Target, gamma-interferon-inducible protein Ifi-16 from Bilophila (possibly a single domain of it): MSITTGELARIRAAAVGDMLGDSKALDEMGPAATVFRLCQEIKRLEREANWLAIIAFDGTAGLYDSPEGLVEAAREAVGEGEESCPKN

Starting design, a 74-residue minibinder: FSERTRRILRLLREREEKTKAQIAIFRAAVEAGISPRISRIAIEKLEQELEITQLLIYLVRRIARRREAARRAA

Predicted complex (target, then binder):
């Protein structure tokens, strides 16, 4: 189950209201229940983003399981700096 | 905040920075013409992930503050 764009907007609005002193919406949603739902959604989005990185960069599975590996792959892929020498 | 809360917040801030870096990579890929359709989809999902991370940071802090206030009132 994913969180829809509309549900995310409602959570955002509830959090903004809470910041301004109107906690009604956030209390009705339940802050702890909202944390749980957001944690589940972030795990799903992370898996999807990792899969898309593999597809986009034609890399092998697992080589991009860290942000540093993804940065390095993207830099090599865009190789438009002075260091795009054909060596290797 | 408790040690557990501080650890959670540290992990969320680290995630926030990682997500920002991932978005920058995919934006560079779009500009270079590297899998631009896939890269744009990834950016959309990562921007949602970033917002969710920022909401989690706020909510974790808010829950922790309410717990400390309740503890002091007891």

The site was largely helical, with a hydrophobic stretch running from target V35 to F57 and charged side chains at target R12, D18, D27, E46 and E48. Binder helix 2 made most of the contacts, assisted by helix 1 and the connecting loop. All structures were computed models of the complex, and all binding outcomes were predictions rather than measurements. Each mutant carried one or more swaps in the binder and was compared with the parent sequence, meaning the best design up to that point.

The first mutant combined A29->R, I52->A and R62->Y. Binder A29 had touched target F57, binder I52 had sat among target L8, L38, E41 and I42, and binder R62 had formed salt bridges with target D18 and D27. Predicted binding was essentially unaffected, and the parent sequence was kept. The alanine reached only target I42, but the arginine hydrogen-bonded to the backbone of target A56, and the tyrosine to target D27. Gains may have offset losses.

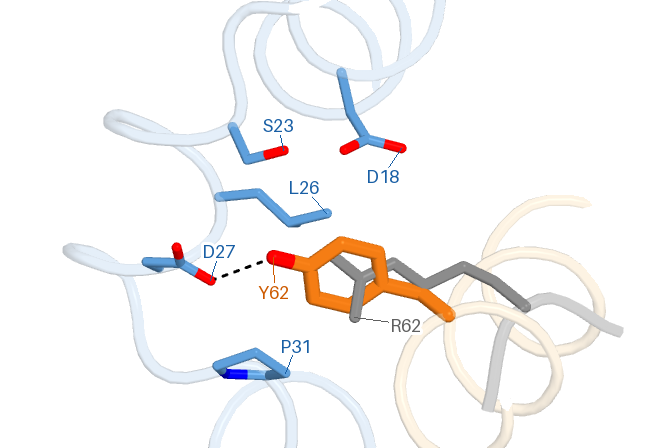
R62->Y beside target D18, S23, L26, D27 and P31, with the old side chain in gray, the new one in orange and target residues in blue. Here and below, any dashes link polar atoms that lie close in one sampled model; the text goes by what most predictions agree on, which may be fewer bonds.

The binder was next changed by K45->A and R66->Y in helix 2. The lysine had lain along target L45 and L52 and paired with target E48, while the arginine had only grazed the target. What followed was a predicted impairment. The alanine scarcely reached the target, the tyrosine found no lasting partner, and binder R62 lost its salt bridge to target D27. Either swap could have been responsible.

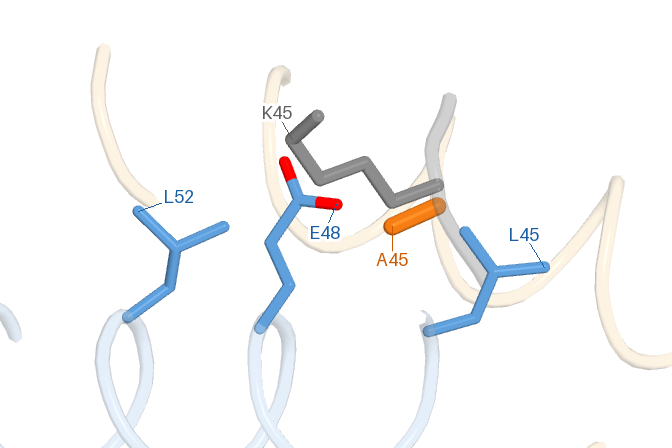
K45->A with target L45, E48 and L52.

I52->L, L55->V and L56->Y altered the hydrophobic face of helix 2. Binder I52 had contacted target L8, L38, E41 and I42, binder L55 had made only glancing contacts, and binder L56 had rested on target V35, L38 and C39. Set against the parent sequence, this mutant was a weaker predicted binder. The leucine preserved the isoleucine's contacts, the valine met target L38, and the tyrosine exchanged target L38 for I42. Its large, polar-tipped ring may have fitted poorly, although that swap was not isolated.

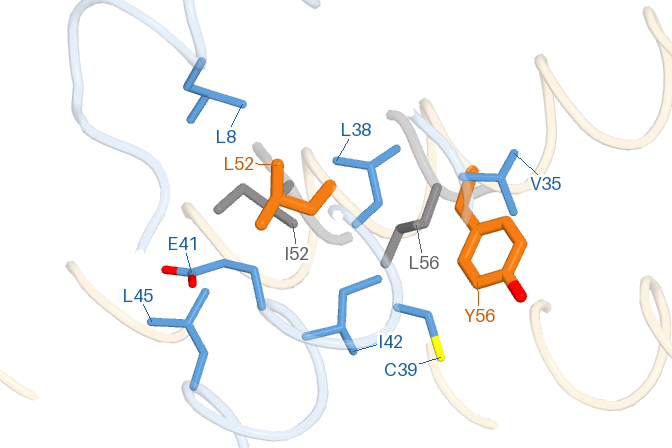
I52->L and L56->Y among target L8, V35, L38, C39, E41, I42 and L45.

S35->K replaced a loop serine that touched target A56 and hydrogen-bonded to its backbone. Predicted binding suffered. The lysine bonded to the backbone of target I55 instead, while binder I34 and I38 lost contact with target F57 and A56, respectively. A long, charged side chain probably disturbed the packing around the loop.

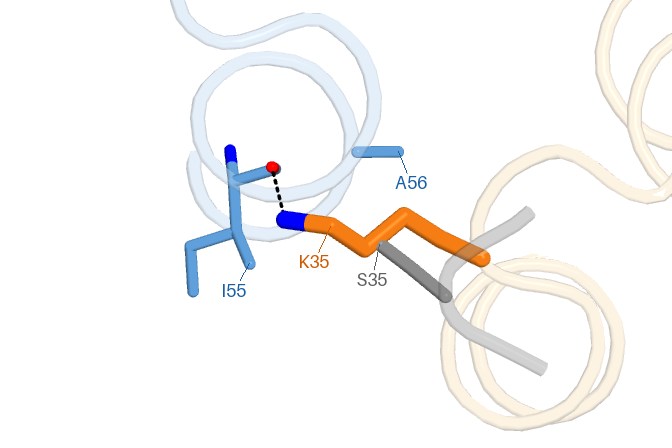
S35->K next to target I55 and A56.

Q22->M and A32->V in helix 1 were combined with E49->Y in helix 2. The glutamine and alanine had just brushed target N50 and V78, respectively, whereas the glutamate had leaned on target I42 and L45. A large impairment of binding was predicted. The complex could not be modelled reliably, so no contacts were available to explain the loss or assign it to one swap.

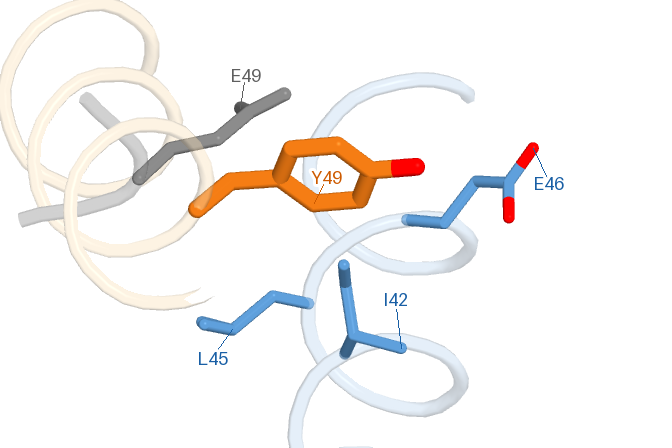
E49->Y with target I42, L45 and E46.

Another mutant carried S35->T, E49->V and E51->Q. Binder S35 had bonded to the backbone of target A56, binder E49 had touched target I42 and L45, and binder E51 had touched target L8 and formed a salt bridge with target R12. It was predicted to bind about as well as the parent sequence, which was retained. The threonine lost the hydrogen bond but stayed against target A56, the valine kept both hydrophobic partners, and the glutamine hydrogen-bonded to target R12. Neither glutamate's charge appeared essential.

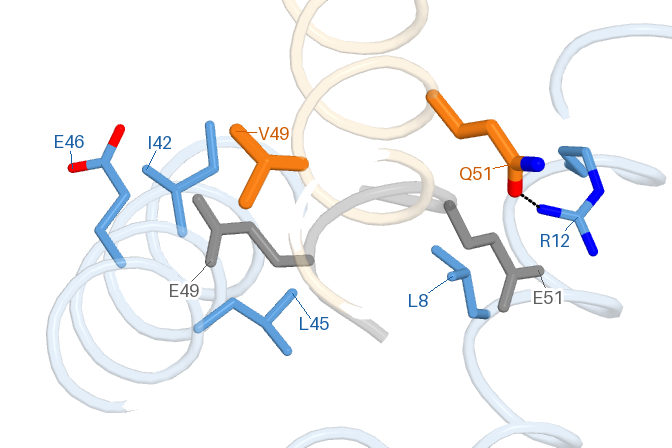
E49->V and E51->Q with target L8, R12, I42, L45 and E46.

I34->A shortened a loop residue that touched target F57, and E49->Q neutralized the glutamate lying on target I42 and L45. Computed binding was about the same, and neither swap was kept. The alanine lost steady contact, while the glutamine kept the glutamate's partners and added target E46. The loop's contact with target F57 therefore seemed dispensable.

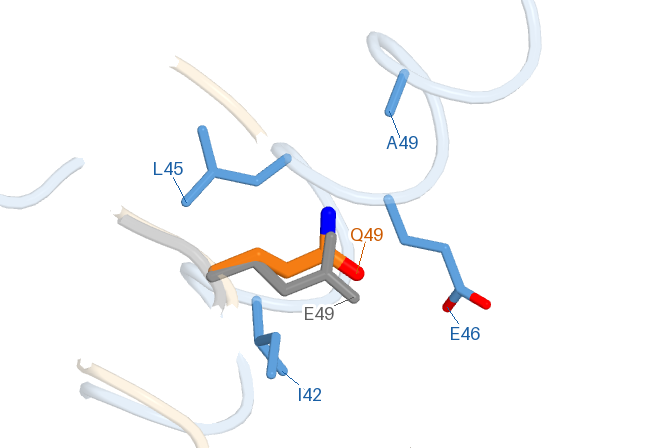
E49->Q near target I42, L45, E46 and A49, with the old binder laid onto the new pose.

The single swap F26->L removed a helix 1 ring that rested against target A53 and F57. The predicted consequence was impaired binding. The leucine only skimmed target F57 and no longer engaged target A53, suggesting that hydrophobicity was insufficient here without the reach and flat face of the ring.

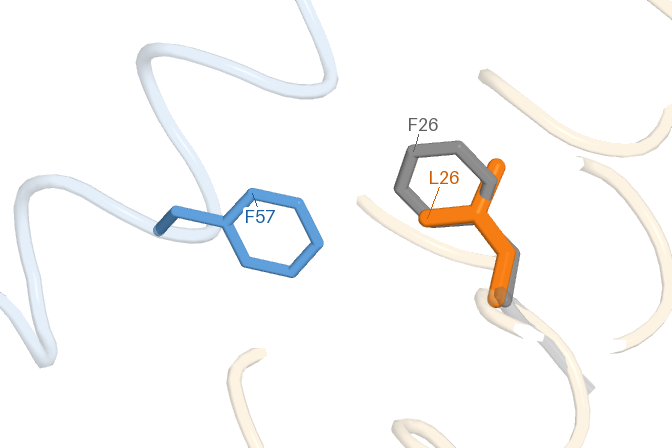
F26->L beside target F57, with the old binder superimposed on the new pose.

R15->L, I25->F and F26->S were made together in helix 1. Binder R15 had touched target I42 and paired with target E46, binder I25 had made marginal contacts, and binder F26 had covered target A53 and F57. This mutant was a weaker predicted binder than the parent sequence. The leucine retained only target I42, the new phenylalanine reached target P67, and the serine had no stable contact. Loss of the ring at binder position 26 was a plausible cause, given the result for F26->L.

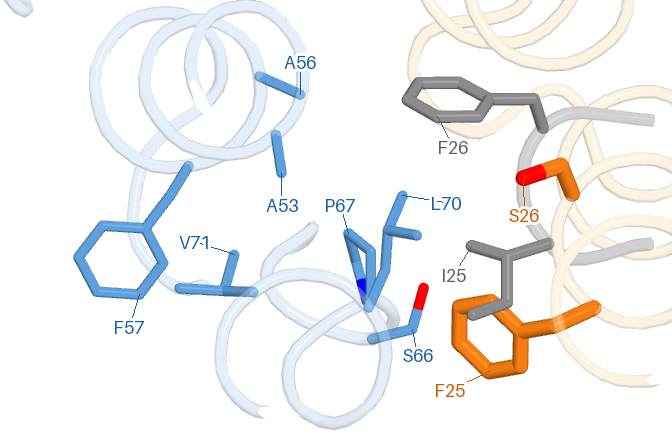
I25->F and F26->S with target A53, A56, F57, S66, P67, L70 and V71.

I8->T and L11->D replaced two hydrophobic helix 1 residues, neither in steady contact with the target. Predicted binding improved, and both swaps entered the parent sequence. The new residues also stayed off the target, and the only added interaction was a distant hydrogen bond between binder R66 and target S23. The contacts did not readily explain the gain.

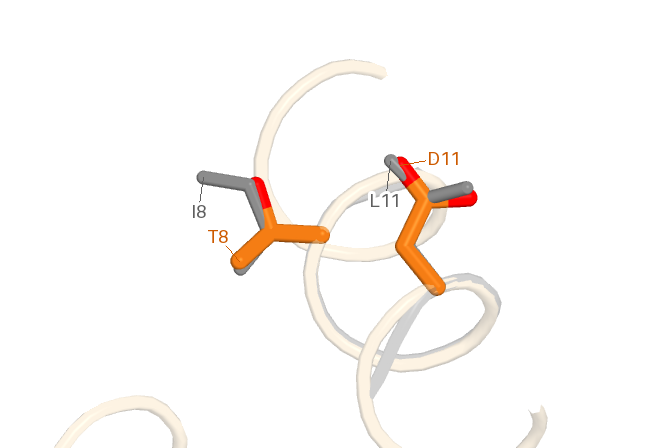
I8->T and L11->D, with the old binder laid onto the new pose and no target residue close enough to draw.

Helix 2 was then changed by E51->S, L59->K and R62->I. The glutamate had paired with target R12, the leucine had nestled against target L26, T34 and V35, and the arginine had paired with target D18 and D27. What followed was a severe predicted impairment, with no dependable model of the complex. Removing salt bridges while placing a charge on a mostly hydrophobic patch was a likely cause, though the effects could not be separated.

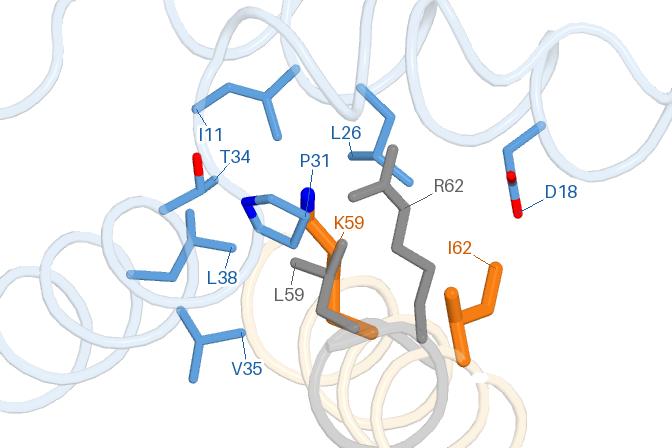
L59->K and R62->I with target I11, D18, L26, P31, T34, V35 and L38.

R15->L was tried alone, replacing the arginine that touched target I42 and formed a salt bridge with target E46. This mutant was a stronger predicted binder and became the parent sequence. The leucine stayed on target I42, but the salt bridge was gone and binder E49 now lay near the like-charged target E46. A nonpolar neighbor may have suited target I42 better, although the contacts alone did not account for the improvement.

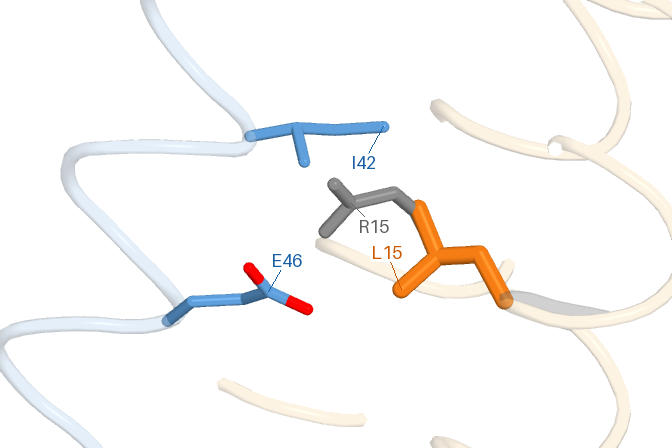
R15->L near target I42 and E46, with the old binder overlaid on the new pose.

A42->L enlarged a helix 2 residue that touched target L52. Binding suffered in the prediction. The leucine contacted target A49, L52 and A53, but binder F26 lost target A53 and F57, and binder A29 also lost target F57. The extra bulk probably propped helix 1 away from that patch, gaining local contacts at the expense of more useful ones.

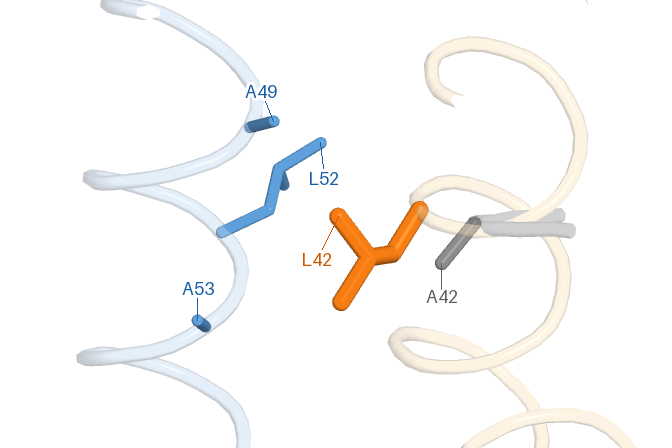
A42->L against target A49, L52 and A53.

E14->R, Q22->R and Q48->R introduced arginines into both helices. Binder E14 had no regular partner, binder Q22 had grazed target N50, and binder Q48 had grazed target T5 and L45. The predicted result was enhanced binding, and all three swaps were carried forward. Binder R22 formed a salt bridge with target E46 and hydrogen bonds to target N50 and the backbone of target A49. Binder R48 hydrogen-bonded to target T5 and lay against target L8 and L45, while binder R14 stayed free. Arginine's length and charge probably suited this acidic target, but no swap could be credited individually.

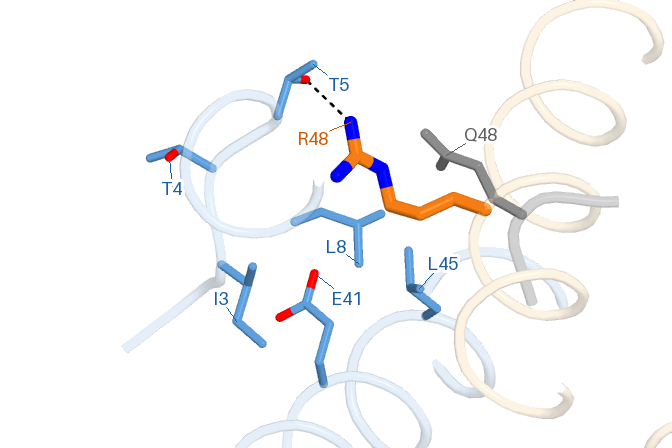
Q48->R among target I3, T4, T5, L8, E41 and L45.

The next mutant combined E31->I, A42->L and K45->Y. The glutamate had lacked steady contact, the alanine had touched target L52, and the lysine had spanned target L45, E48 and L52. Relative to the parent sequence, it was a weaker predicted binder. The isoleucine reached target V78, and the tyrosine kept the lysine's packing without the salt bridge. The leucine again met target A53 as binder F26 lost it, consistent with the crowding inferred for A42->L alone.

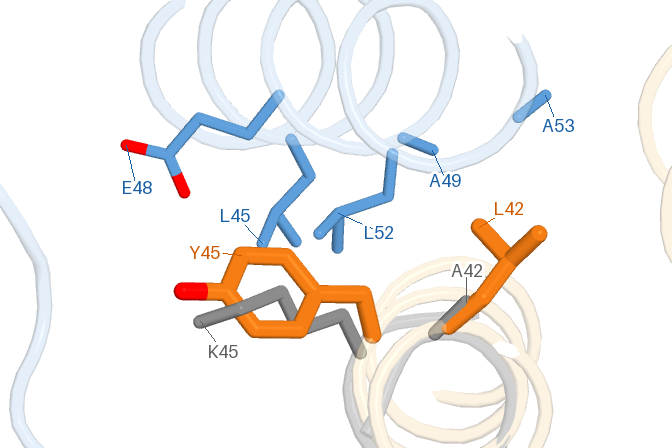
K45->Y and A42->L with target L45, E48, A49, L52 and A53.

I25->F replaced a helix 1 isoleucine that by now rested on target F57. Predicted binding was largely unaffected, and the swap was not adopted. The new ring also contacted target F57, but binder F26 and A29 ceased to do so, suggesting that packing was merely redistributed.

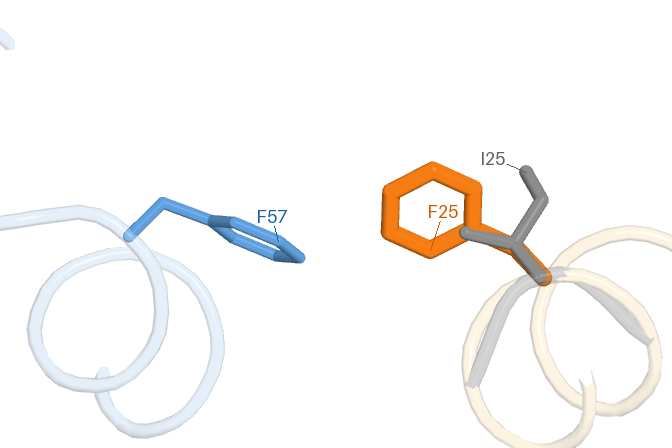
I25->F beside target F57, with the old binder laid onto the new pose.

The binder was changed by A21->T, at a position with no steady target contact, and E51->Y, where the glutamate touched target L8 and paired with target R12. Impaired binding was predicted. The threonine stayed off the target, and the tyrosine kept both partners, with a hydrogen bond replacing the salt bridge. Because neutral glutamine had been tolerated here in an earlier combination, the ring's bulk was a likelier cause than the lost charge, though the threonine could not be excluded.

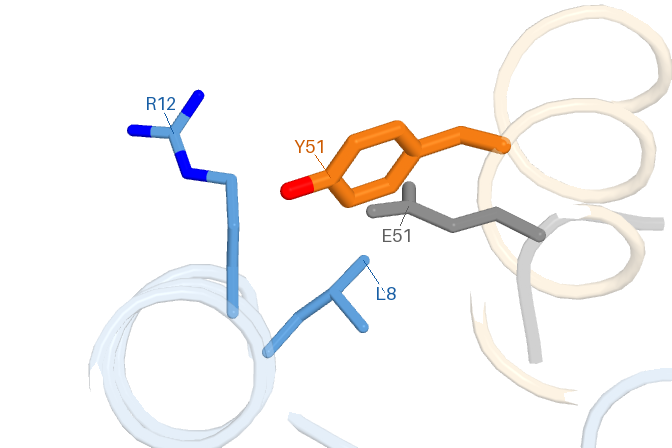
E51->Y with target L8 and R12.

E17->R, K45->L and R48->T were introduced together. Binder E17 had no lasting contact, binder K45 had paired with target E48 while touching target L45 and L52, and binder R48 had engaged target T5, L8 and L45. The mutant was a roughly equivalent predicted binder, so the parent sequence stood. The leucine lay on target L45 and E48, and the threonine on target L45. The polar interactions at both positions seemed replaceable, unless the new arginine compensated without direct contact.

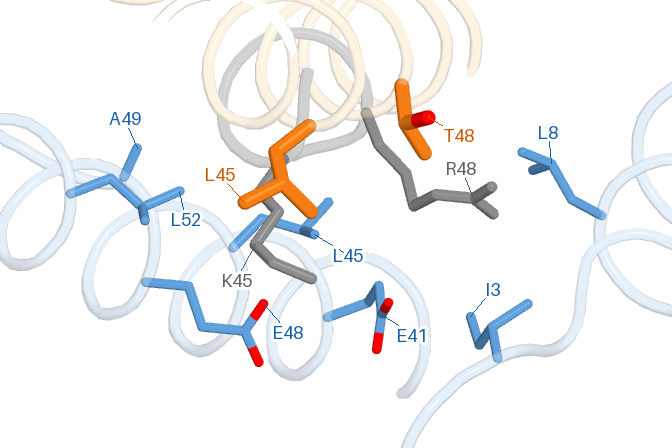
K45->L and R48->T with target I3, L8, E41, L45, E48, A49 and L52.

I25->F was paired with K45->T, replacing the isoleucine on target F57 and the lysine across target L45, E48 and L52. Computed binding was little changed, and neither swap was retained. The phenylalanine met target F57, while the threonine touched target L45, E48 and A49 and hydrogen-bonded to target E48. A short polar residue could apparently stand in for the lysine when it maintained contact.

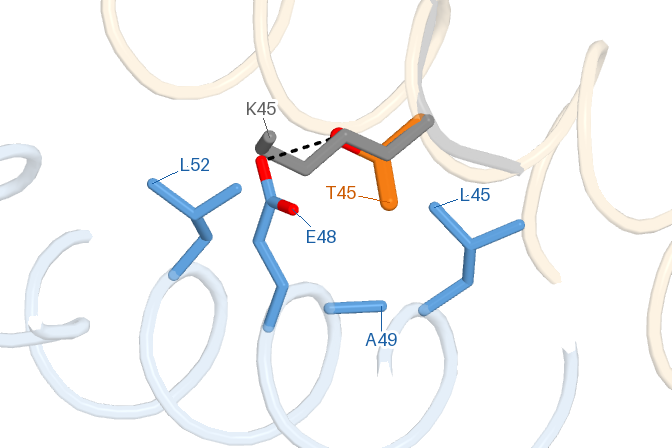
K45->T near target L45, E48, A49 and L52, with the old binder superimposed on the new pose.

The best design overall carried I8->T, L11->D, E14->R, R15->L, Q22->R and Q48->R. It was predicted to bind far better than the starting design, and its interface was modelled with confidence.

Final sequence: FSERTRRTLRDLRRLEEKTKARIAIFRAAVEAGISPRISRIAIEKLERELEITQLLIYLVRRIARRREAARRAA

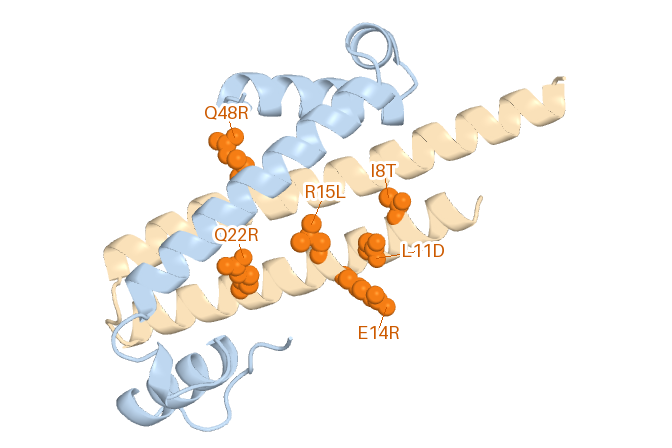
The whole final complex, with the target in pale blue, the binder in pale orange and side chains that differ from the start as orange spheres.

Taken together, the predictions favored a hydrophobic face on helix 2, with binder I38, I41, A42, L46, I52, L56, L59 and I63 following the target surface from A56 back to P31. At one end, they favored an aromatic ring at binder position 26 against target A53 and F57, an alanine at position 42 to leave it room, and a small residue such as serine or threonine at position 35. At the other, the best design retained binder Y58 against target D18 and binder R62 against target D18 and D27.

Along the edges, the predictions favored leucine at binder position 15, arginines at positions 14, 22 and 48 as a group, and polar residues at positions 8 and 11 as a pair. Binder K18 and R22 supplied the final positive partners for target E46. Within combined swaps, binder position 45 accepted leucine or threonine, position 49 valine or glutamine, and position 51 glutamine, so several charges appeared optional.

The clearest swaps to avoid were F26->L, S35->K and A42->L, each of which lowered predicted binding alone. Tyrosine at binder position 49, 51 or 56, alanine at 45 and lysine at 59 were also suspect, although each was tested only alongside other swaps.